Tuning an antibody Fv against a TrkA domain protein

The starting design is an antibody Fv that sits across a set of strands and their adjoining loops on a TrkA domain protein. Nothing here is measured in the lab: the structures and the effect of each change are all computed.

Target: MNIERTTLPGIGVRHTFTTGQGRRIGIVEYQVGDRRDIVHDDPDDPDRMVSLTLTRSEASALAALLGFPELVAVAA

Starting design: VH: EVQLVQSGAEVKKPGASVKVSCKASGYTFTSYSMHWVRQAPGQGLEWIGGIDPDFRKAIYRRKFQGRVTMTADTSTSTVYMELSSLRSEDTAVYYCARGDLTYLDYWGQGTLVTVSS VL: DVQVTQSPSSLSASVGDRVTITCRSSQSVLDSNGINKLSWYLHKPGKAPQLLIYEASNRASGVPDRFSGSGSGTDFTLTISSLQPEDFATYYCMQDLQNELTFGQGTKVEIK

The two are predicted to dock like this:
Amino acid sequence: MNIERTTLPGIGVRHTFTTGQGRRIGIVEYQVGDRRDIVHDDPDDPDRMVSLTLTRSEASALAALLGFPELVAVAA
Amino acid sequence: EVQLVQSGAEVKKPGASVKVSCKASGYTFTSYSMHWVRQAPGQGLEWIGGIDPDFRKAIYRRKFQGRVTMTADTSTSTVYMELSSLRSEDTAVYYCARGDLTYLDYWGQGTLVTVSS
Amino acid sequence: DVQVTQSPSSLSASVGDRVTITCRSSQSVLDSNGINKLSWYLHKPGKAPQLLIYEASNRASGVPDRFSGSGSGTDFTLTISSLQPEDFATYYCMQDLQNELTFGQGTKVEIK
């Protein structure tokens, strides 16, 4: 899997990769704050990009749930 | 050969909007950001904002937040900047410039926007 | 808010002179990888700006050796070792911090 890292002046750092099923996923880390954008193509409209804005803490939780869900503490 | 070609000069009245285009060629359009910089008469260079044309995510200088919109069309390799609620102090030459790493390496020819009553 | 200040605002010089222009940022532009996010531009009336120096000290392609950049963190210098007739222009530094690109106010280099 090839991960491309691109530095974008004024914006931040973008990492992109293509899944085994051919879907593009991008992560944008902005220079200021804890903002993380997850961006992917729309499977029903290949010309449309869909994005989700997360805090750093939310991005960390998402990463843990995807990789190691059994280790994530849940609220009682 | 990297080229950025901008749309022609515009004359607008106060309160109107203007949309300036910047067509890129000679490189992979989605691999670089695009920025807009202006120079009003007798003034220095002023950055307005930038866009990631791949993800269509834009960042604007705080002064322009709410009045500027930047968009990109990957099928034509073109970036647009629209500035609304124009005032006489928006009279300037507007440049697009390609962003790489931490700098602006290629620039368009400039578009004069004149705002007058 | 990052402030970027150039000095001087203008200067008069003769062909062959050594010219120095300084740029100061209110916050360090040095990133965690040791890269200074500062660049220098030349701008002549009626023409587009032109990149001269990137990452504080690297000359852009086609830029003559008489142009050099130095400095790190907050204080930067553009030096023209021997001024040529085509070097009379306005020079700008620019920084990339806090999700903004910020230009200095410019330094006009005029013929004496």
């Amino acid at each position: 899997m090839n991960i491309e890292r691109t530095t974008l002046p004024g914006i931040g750092v973008r990492h992109t990769f293509t899944t085994g099923q051919g879907r593009r996923i991008g992560i944008v880390e902005y220079q200021v704050g804890d903002r993380r954008d997850i961006v992917h193509d729309d499977p029903d409209d290949p010309d449309r990009m869909v994005s989700l804005t997360l805090t750093r803490s939310e991005a960390s939780a998402l990463a843990a749930l995807l990789g190691f869900p059994e280790l994530v503490a849940v609220a009682a | 050969e990297v080229q950025l070609v901008q749309s022609g000069a515009e004359v607008k009245k106060p309160g109107a909007s203007v949309k300036v285009s910047c067509k890129a060629s000679g490189y992979t359009f989605t691999s670089y950001s695009m920025h807009w910089v202006r120079q009003a008469p007798g003034q220095g260079l002023e950055w307005i904002g930038g866009i990631d044309p791949d993800f269509r995510k834009a960042i604007y200088r705080r002064k322009f937040q709410g009045r500027v919109t930047m968009t990109a069309d990957t099928s034509t390799s073109t970036v647009y900047m629209e500035l609304s609620s124009l005032r006489s102090e928006d009279t300037a030459v507007y440049y697009c410039a390609r962003g790489d790493l931490t700098y602006l390496d290629y620039w368009g020819q400039g578009t004069l926007v004149t705002v007058s009553s | 808010d990052v402030q970027v200040t150039q000095s001087p605002s203008s200067l008069s010089a003769s062909v062959g002179d050594r010219v120095t222009i300084t740029c100061r940022s209110s916050q360090s532009v040095l990133d965690s990888n040791g890269i200074n996010k500062l660049s220098w531009y030349l701008h002549k009336p009626g023409k587009a700006p032109q990149l001269l120096i990137y990452e504080a000290s690297n000359r852009a392609s086609g830029v003559p050796d008489r142009f050099s950049g130095s400095g790190s963190g907050t204080d930067f210098t553009l030096t023209i070792s021997s001024l040529q007739p085509e070097d009379f222009a306005t020079y700008y530094c620019m920084q990339d911090l806090q999700n903004e690109l910020t230009f200095g106010q410019g330094t006009k280099v005029e013929i004496k």

Binder residues carry H: or L: for the heavy or light chain, and target residues have no prefix. Numbering is sequential along each chain, not by an antibody scheme.

The target's P9-G10 loop lies between the two chains. H:H35 and L:D96 pack against P9 and hydrogen bond to the backbone of P9 and G10, respectively. L:L101 covers both loop residues, while H:S33 and H:I59 meet the flanking L8 and I11. On one side, CDR-L3 holds the Q31-V32 loop. On the other, CDR-H2 lies over the strands, where H:F55 packs among salt bridges from H:D52 to R14, H:D54 to R14 and R24, and H:K57 to D37. This design is the first baseline.

1. Relative to the baseline, L:L97->T with L:L101->H is predicted to strongly disfavor complex formation. L:L97 only grazes Q31, whereas L:L101 packs against P9 and G10, and the variant cannot be placed reliably. A polar ring may be a poor substitute for leucine against proline, though the two changes are not separated. Neither is kept.

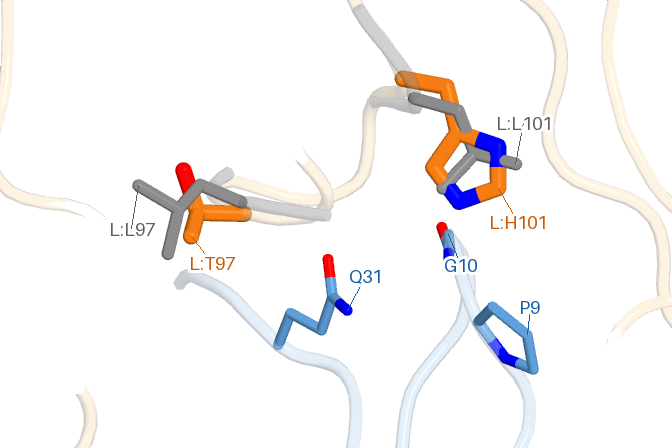
L:L97->T and L:L101->H near P9, G10 and Q31, with old side chains in gray, new ones in orange and target residues in blue. These views use one predicted model apiece and draw its polar contacts as dashes; a bond that most other predictions lack is treated as absent in the text.

2. The predicted effect of L:D96->E is a large decrease in binding. The aspartate rests on P9 and hydrogen bonds to Q31 and the G10 backbone; with glutamate, no dependable pose emerges. Since the charge is unchanged, the extra methylene probably puts the carboxylate out of position. The aspartate stays.

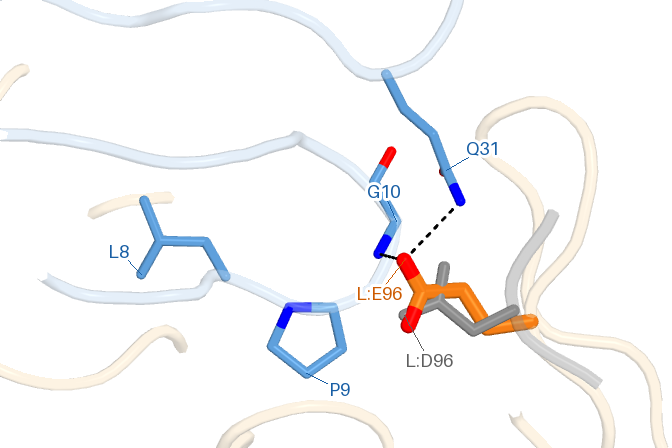
L:D96->E beside the target's P9, G10 and Q31.

3. If L:L97->M and L:N99->G are introduced, binding is expected to stay about the same. Methionine brushes Q31 as leucine does. Glycine gives up the asparagine's packing and its hydrogen bonds to the backbone of G10, I11, Q31 and V32, but keeps its own backbone bond to Q31. The backbones of L:D96 and L:Q98 now also bond to Q31, which may compensate. The baseline is unchanged.

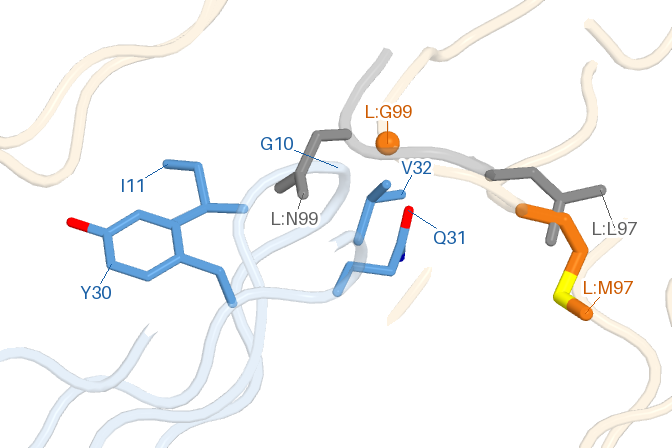
L:L97->M and L:N99->G with the target's G10, I11, Q31 and V32.

4. The model estimates that H:S33->F with H:H35->I sharply diminishes binding. The original residues pack on L8 and P9, and the variant has no trustworthy pose. Isoleucine cannot make the histidine's hydrogen bond to the P9 backbone, and phenylalanine may crowd L8. Either could be responsible, and both are dropped.

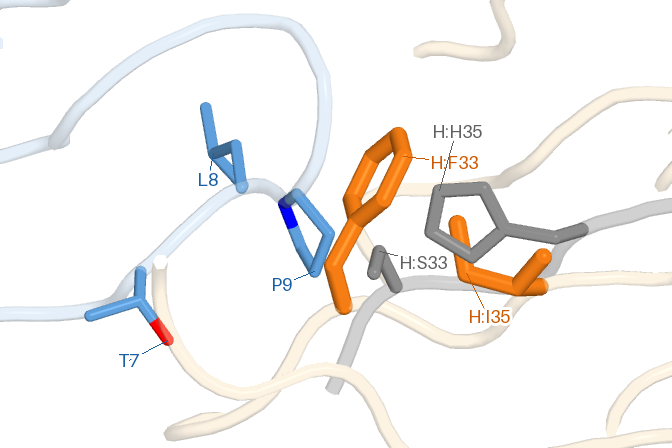
H:S33->F and H:H35->I next to the target's T7, L8 and P9.

5. Going by the model, H:D100->E likely diminishes binding. Both acids make only glancing contact with P9, so the contacts do not explain the loss. The baseline keeps aspartate.

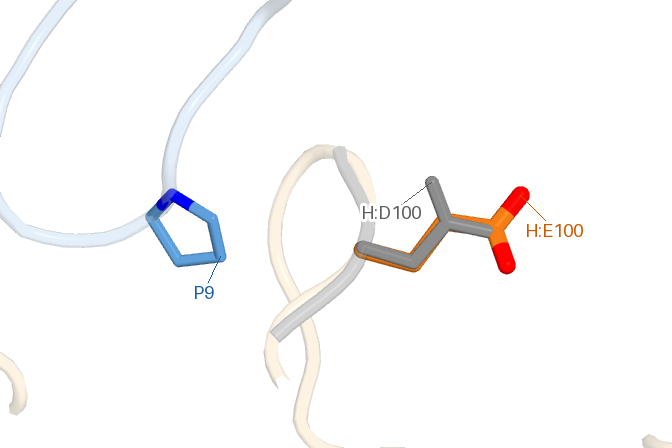
H:D100->E near the target's P9.

6. With H:S31->D and H:F55->G, the modelled interaction loses much of its strength against the baseline. H:S31 only skims T6 and R14, but H:F55 covers R14, T16, G26, V39 and M49. The variant's placement is uncertain. Stripping that broad packing from the strands is the likelier cause, although the new aspartate may contribute. Neither change carries forward.

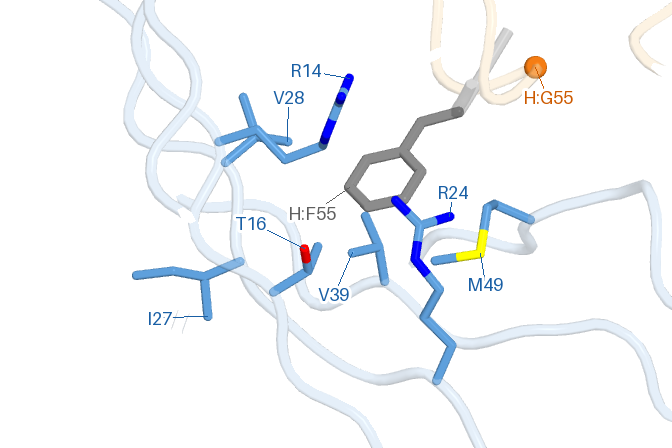
H:F55->G among the target's R14, T16, V39 and M49.

7. Compared with the baseline, H:H35->K with H:G50->Y seems, in the model, to heavily disfavor complex formation. Before the change, H:H35 bonds to the P9 backbone and H:G50 just reaches I11; afterward there is no reliable pose. Lysine may bury an unpaired charge, and tyrosine may not fit in a glycine's space. The baseline stands.

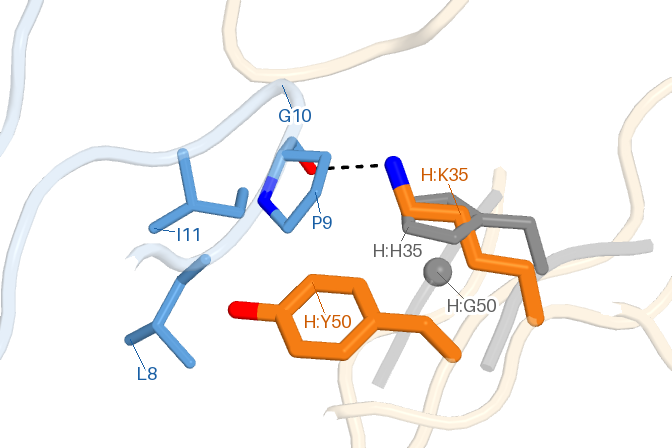
H:H35->K and H:G50->Y by the target's L8, P9, G10 and I11.

8. For L:L97->S, the computed effect is an increase in binding. Serine, like leucine, hardly touches Q31, so the contacts offer no explanation. An effect on the conformation of CDR-L3 is possible, but that is a guess. L:S97 enters the baseline.

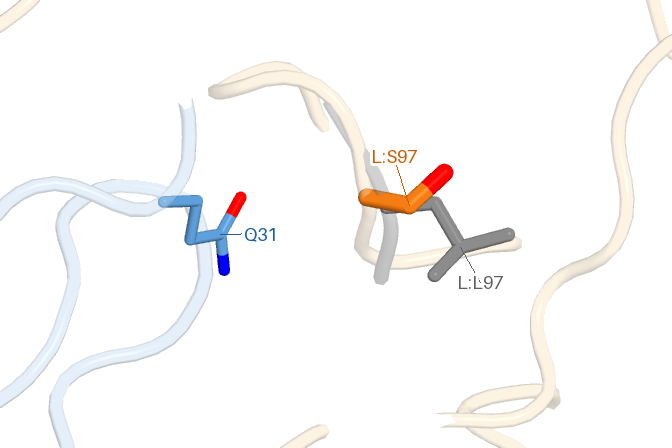
L:L97->S beside the target's Q31.

9. If H:I51->L and H:G99->F go in, binding is predicted to weaken greatly. H:I51 and H:G99 lightly touch I11 and P9, respectively, and the variant finds no convincing pose. Light contact need not mean spare room: the glycine may be what leaves space for P9. The leucine's share is unknown, and both changes are discarded.

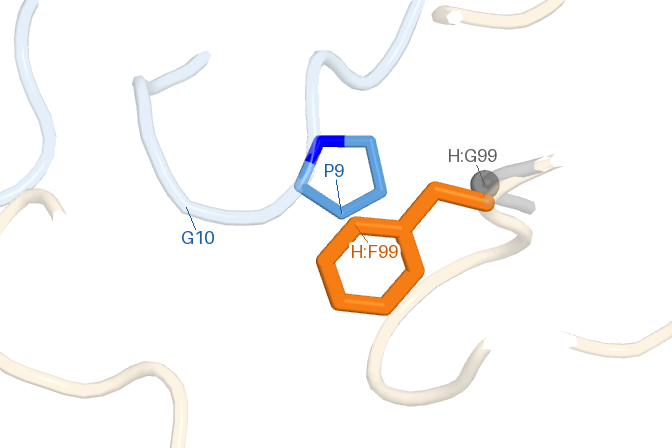
H:G99->F with the target's P9 and G10.

10. By the model's estimate, H:S33->R greatly reduces binding. Serine packs against L8, while the arginine variant cannot be positioned with confidence. This single change suggests that the site is too tight for a large side chain, which also fits the phenylalanine in trial 4. Serine stays.

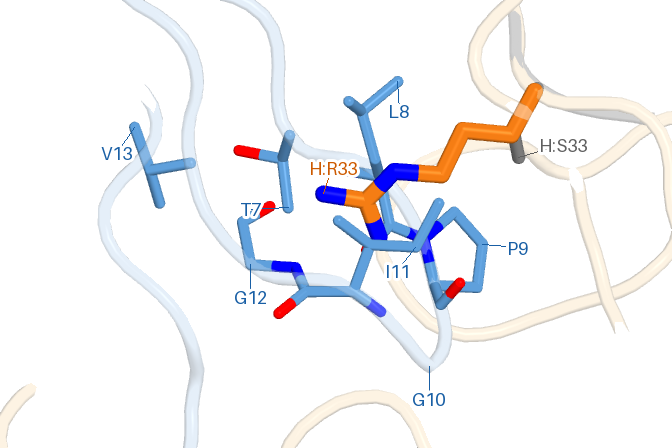
H:S33->R laid onto the earlier design's pose, along the target's T7 through V13.

11. The prediction is that H:L101->V with L:L101->N likely cuts binding severely. The valine turns a loose contact with T7, L8 and P9 into packing and a backbone-to-backbone hydrogen bond with T7. The asparagine trades packing on P9 and G10 for a bond to the P9 backbone. Meanwhile, H:H35 loses its own bond to P9, and L:D96 bonds to G10 and Q31 through its backbone instead of its side chain. Disturbing this network plausibly outweighs the new T7 contact, and the pair is not kept.

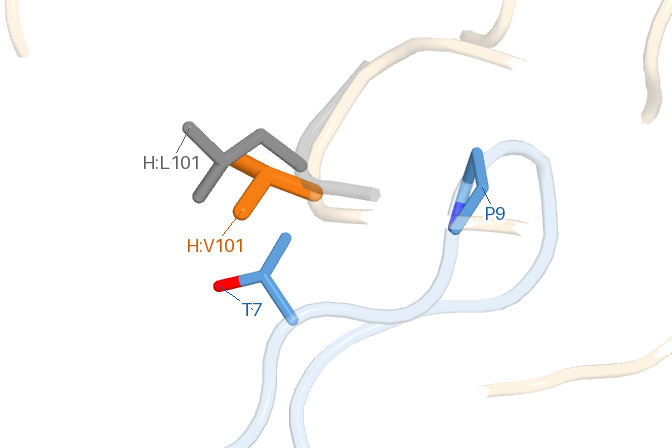
H:L101->V near the target's T7 and P9.

12. The L:D96->S variant's predicted interaction is far weaker than the baseline's, and no dependable pose remains. Serine is uncharged and probably too short to bridge G10 and Q31 as aspartate does. Together with trial 2, this points to a need for aspartate's particular geometry, and the baseline retains it.

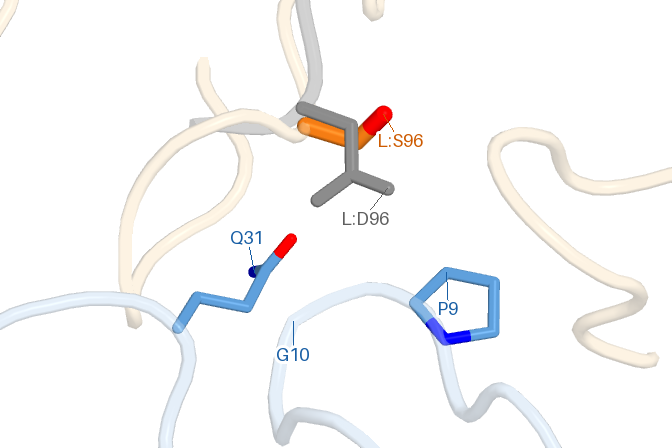
L:D96->S with the target's P9, G10 and Q31.

13. Relative to the baseline, H:D54->L with H:L101->V appears to favor complex formation in the model. Leucine gives up the salt bridges to R14 and R24 but still packs on R14, whose long aliphatic stem can suit a nonpolar neighbor. Valine again packs on T7 and pairs with its backbone. Elsewhere, H:F55 reaches V28, H:R56 bonds to the D47 backbone and the L:Q98 backbone bonds to Q31, while H:I59 leaves I11. Neither change can take sole credit, but the result casts suspicion on the asparagine in trial 11. Both join the baseline.

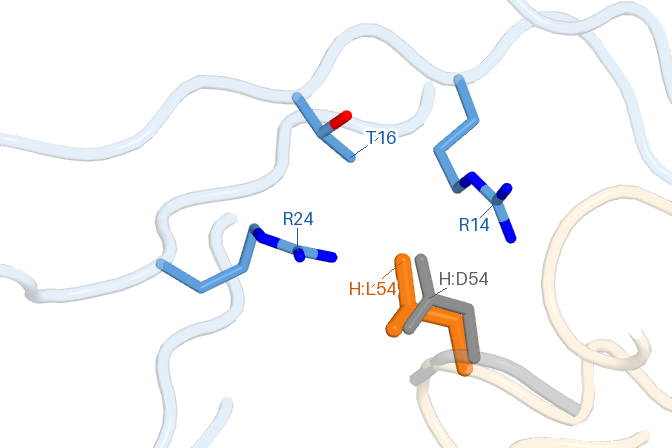
H:D54->L beside the target's R14, T16 and R24.

14. The modelled effect of H:F55->M with H:A58->T is an increase in binding. Methionine keeps the packing on R14, G26, V28 and V39 but lets go of T16 and M49. H:R56 now packs on M49, H:K57 on D37, and H:I59 again on I11. Neither alanine nor threonine at H:58 makes a steady target contact. The flexible methionine may let its neighbors settle, or the threonine may adjust the loop. Both are carried forward.

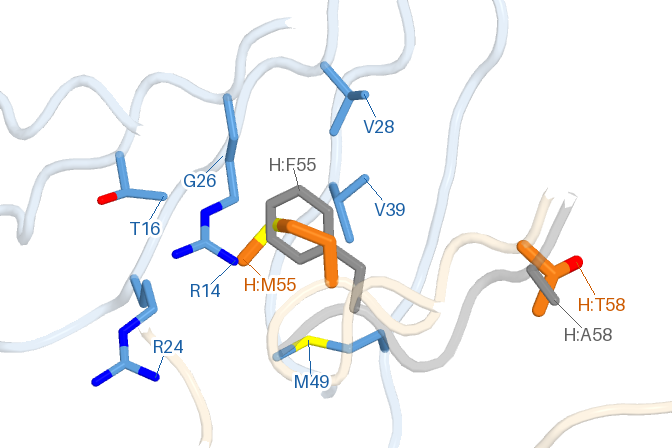
H:F55->M and H:A58->T with the target's R14, G26, V28, V39 and M49.

15. If H:L54->D and H:M55->F restore the starting residues, binding is expected to weaken. The salt bridges to R14 and R24 replace leucine's purely nonpolar contact with those arginines. Phenylalanine picks up T16, R24 and M49 but misses V28, and H:R56 comes off M49. Salt bridges may repay little here once the cost of shedding water is counted. With H:T58 present in both designs, the comparison favors leucine and methionine as a pair, and they stay.

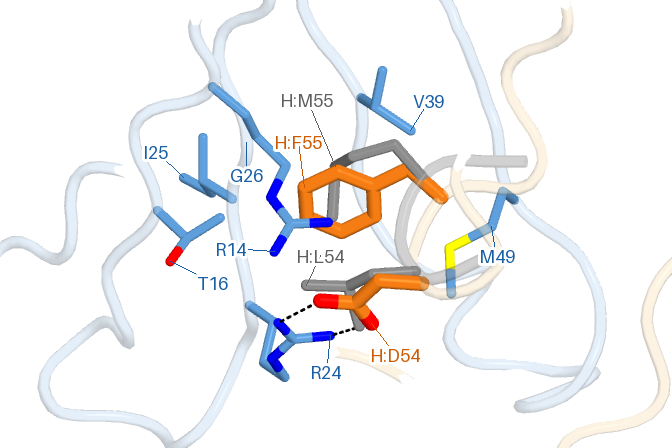
H:L54->D and H:M55->F among the target's R14, T16, R24, V39 and M49.

16. The model estimates that H:G99->M with L:L101->Y diminishes binding by a wide margin. The glycine grazes P9 and the leucine packs on P9 and G10, while the variant has no reliable placement. Both changes add bulk around the same proline, so crowding is a reasonable inference. Neither is adopted.

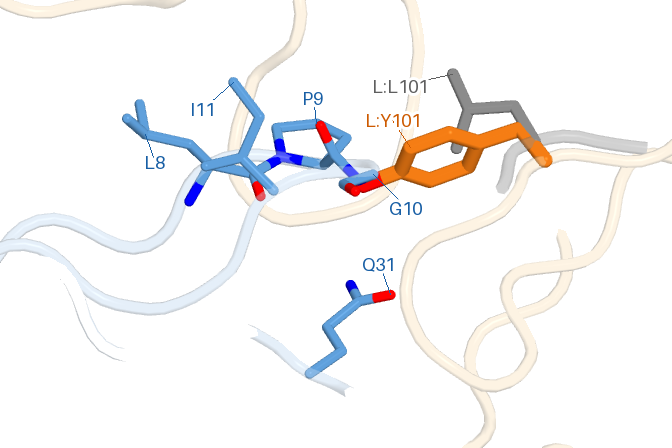
L:L101->Y laid onto the earlier design's pose, near the target's P9, G10, I11 and Q31.

17. According to the model, L:E100->R likely has little effect on binding. Either side chain only brushes G10 and Q31, which may be why reversing the charge is tolerated. The baseline keeps glutamate.

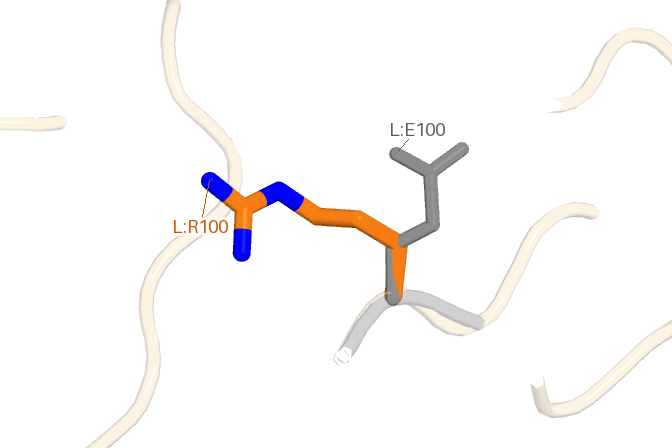
L:E100->R, with no target residue close enough to be drawn.

The best design overall comes from trial 14 and carries H:D54->L, H:F55->M, H:A58->T, H:L101->V and L:L97->S. Its interface is modelled with confidence, and its predicted binding is far better than the starting design's.

Final design: VH: EVQLVQSGAEVKKPGASVKVSCKASGYTFTSYSMHWVRQAPGQGLEWIGGIDPLMRKTIYRRKFQGRVTMTADTSTSTVYMELSSLRSEDTAVYYCARGDVTYLDYWGQGTLVTVSS VL: DVQVTQSPSSLSASVGDRVTITCRSSQSVLDSNGINKLSWYLHKPGKAPQLLIYEASNRASGVPDRFSGSGSGTDFTLTISSLQPEDFATYYCMQDSQNELTFGQGTKVEIK

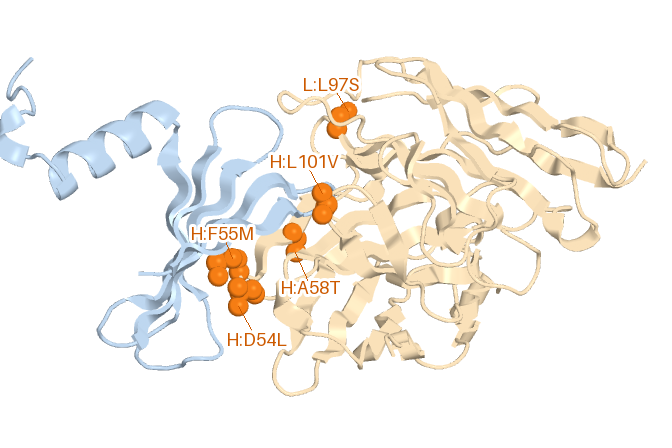
The whole final complex, with the target in pale blue, the binder in pale orange and side chains that differ from the start as orange spheres.

For this target, the predictions favor above all a close fit around L8, P9 and G10. That means aspartate at L:96 and a small residue such as serine at H:33. They also support keeping histidine at H:35, leucine at L:101 and glycine at H:50 and H:99, although those positions change only in pairs.

Over the strands, they favor nonpolar leucine and methionine at H:54 and H:55, with H:D52 and H:K57 still paired to R14 and D37, and valine at H:101 lying against T7. Toward Q31, serine is preferred to leucine at L:97, while L:99 and L:100 look more forgiving. The things to avoid are added bulk or new polar groups around P9, a longer or shorter side chain at L:96, glutamate at H:100, and probably the loss of hydrophobic packing at H:55.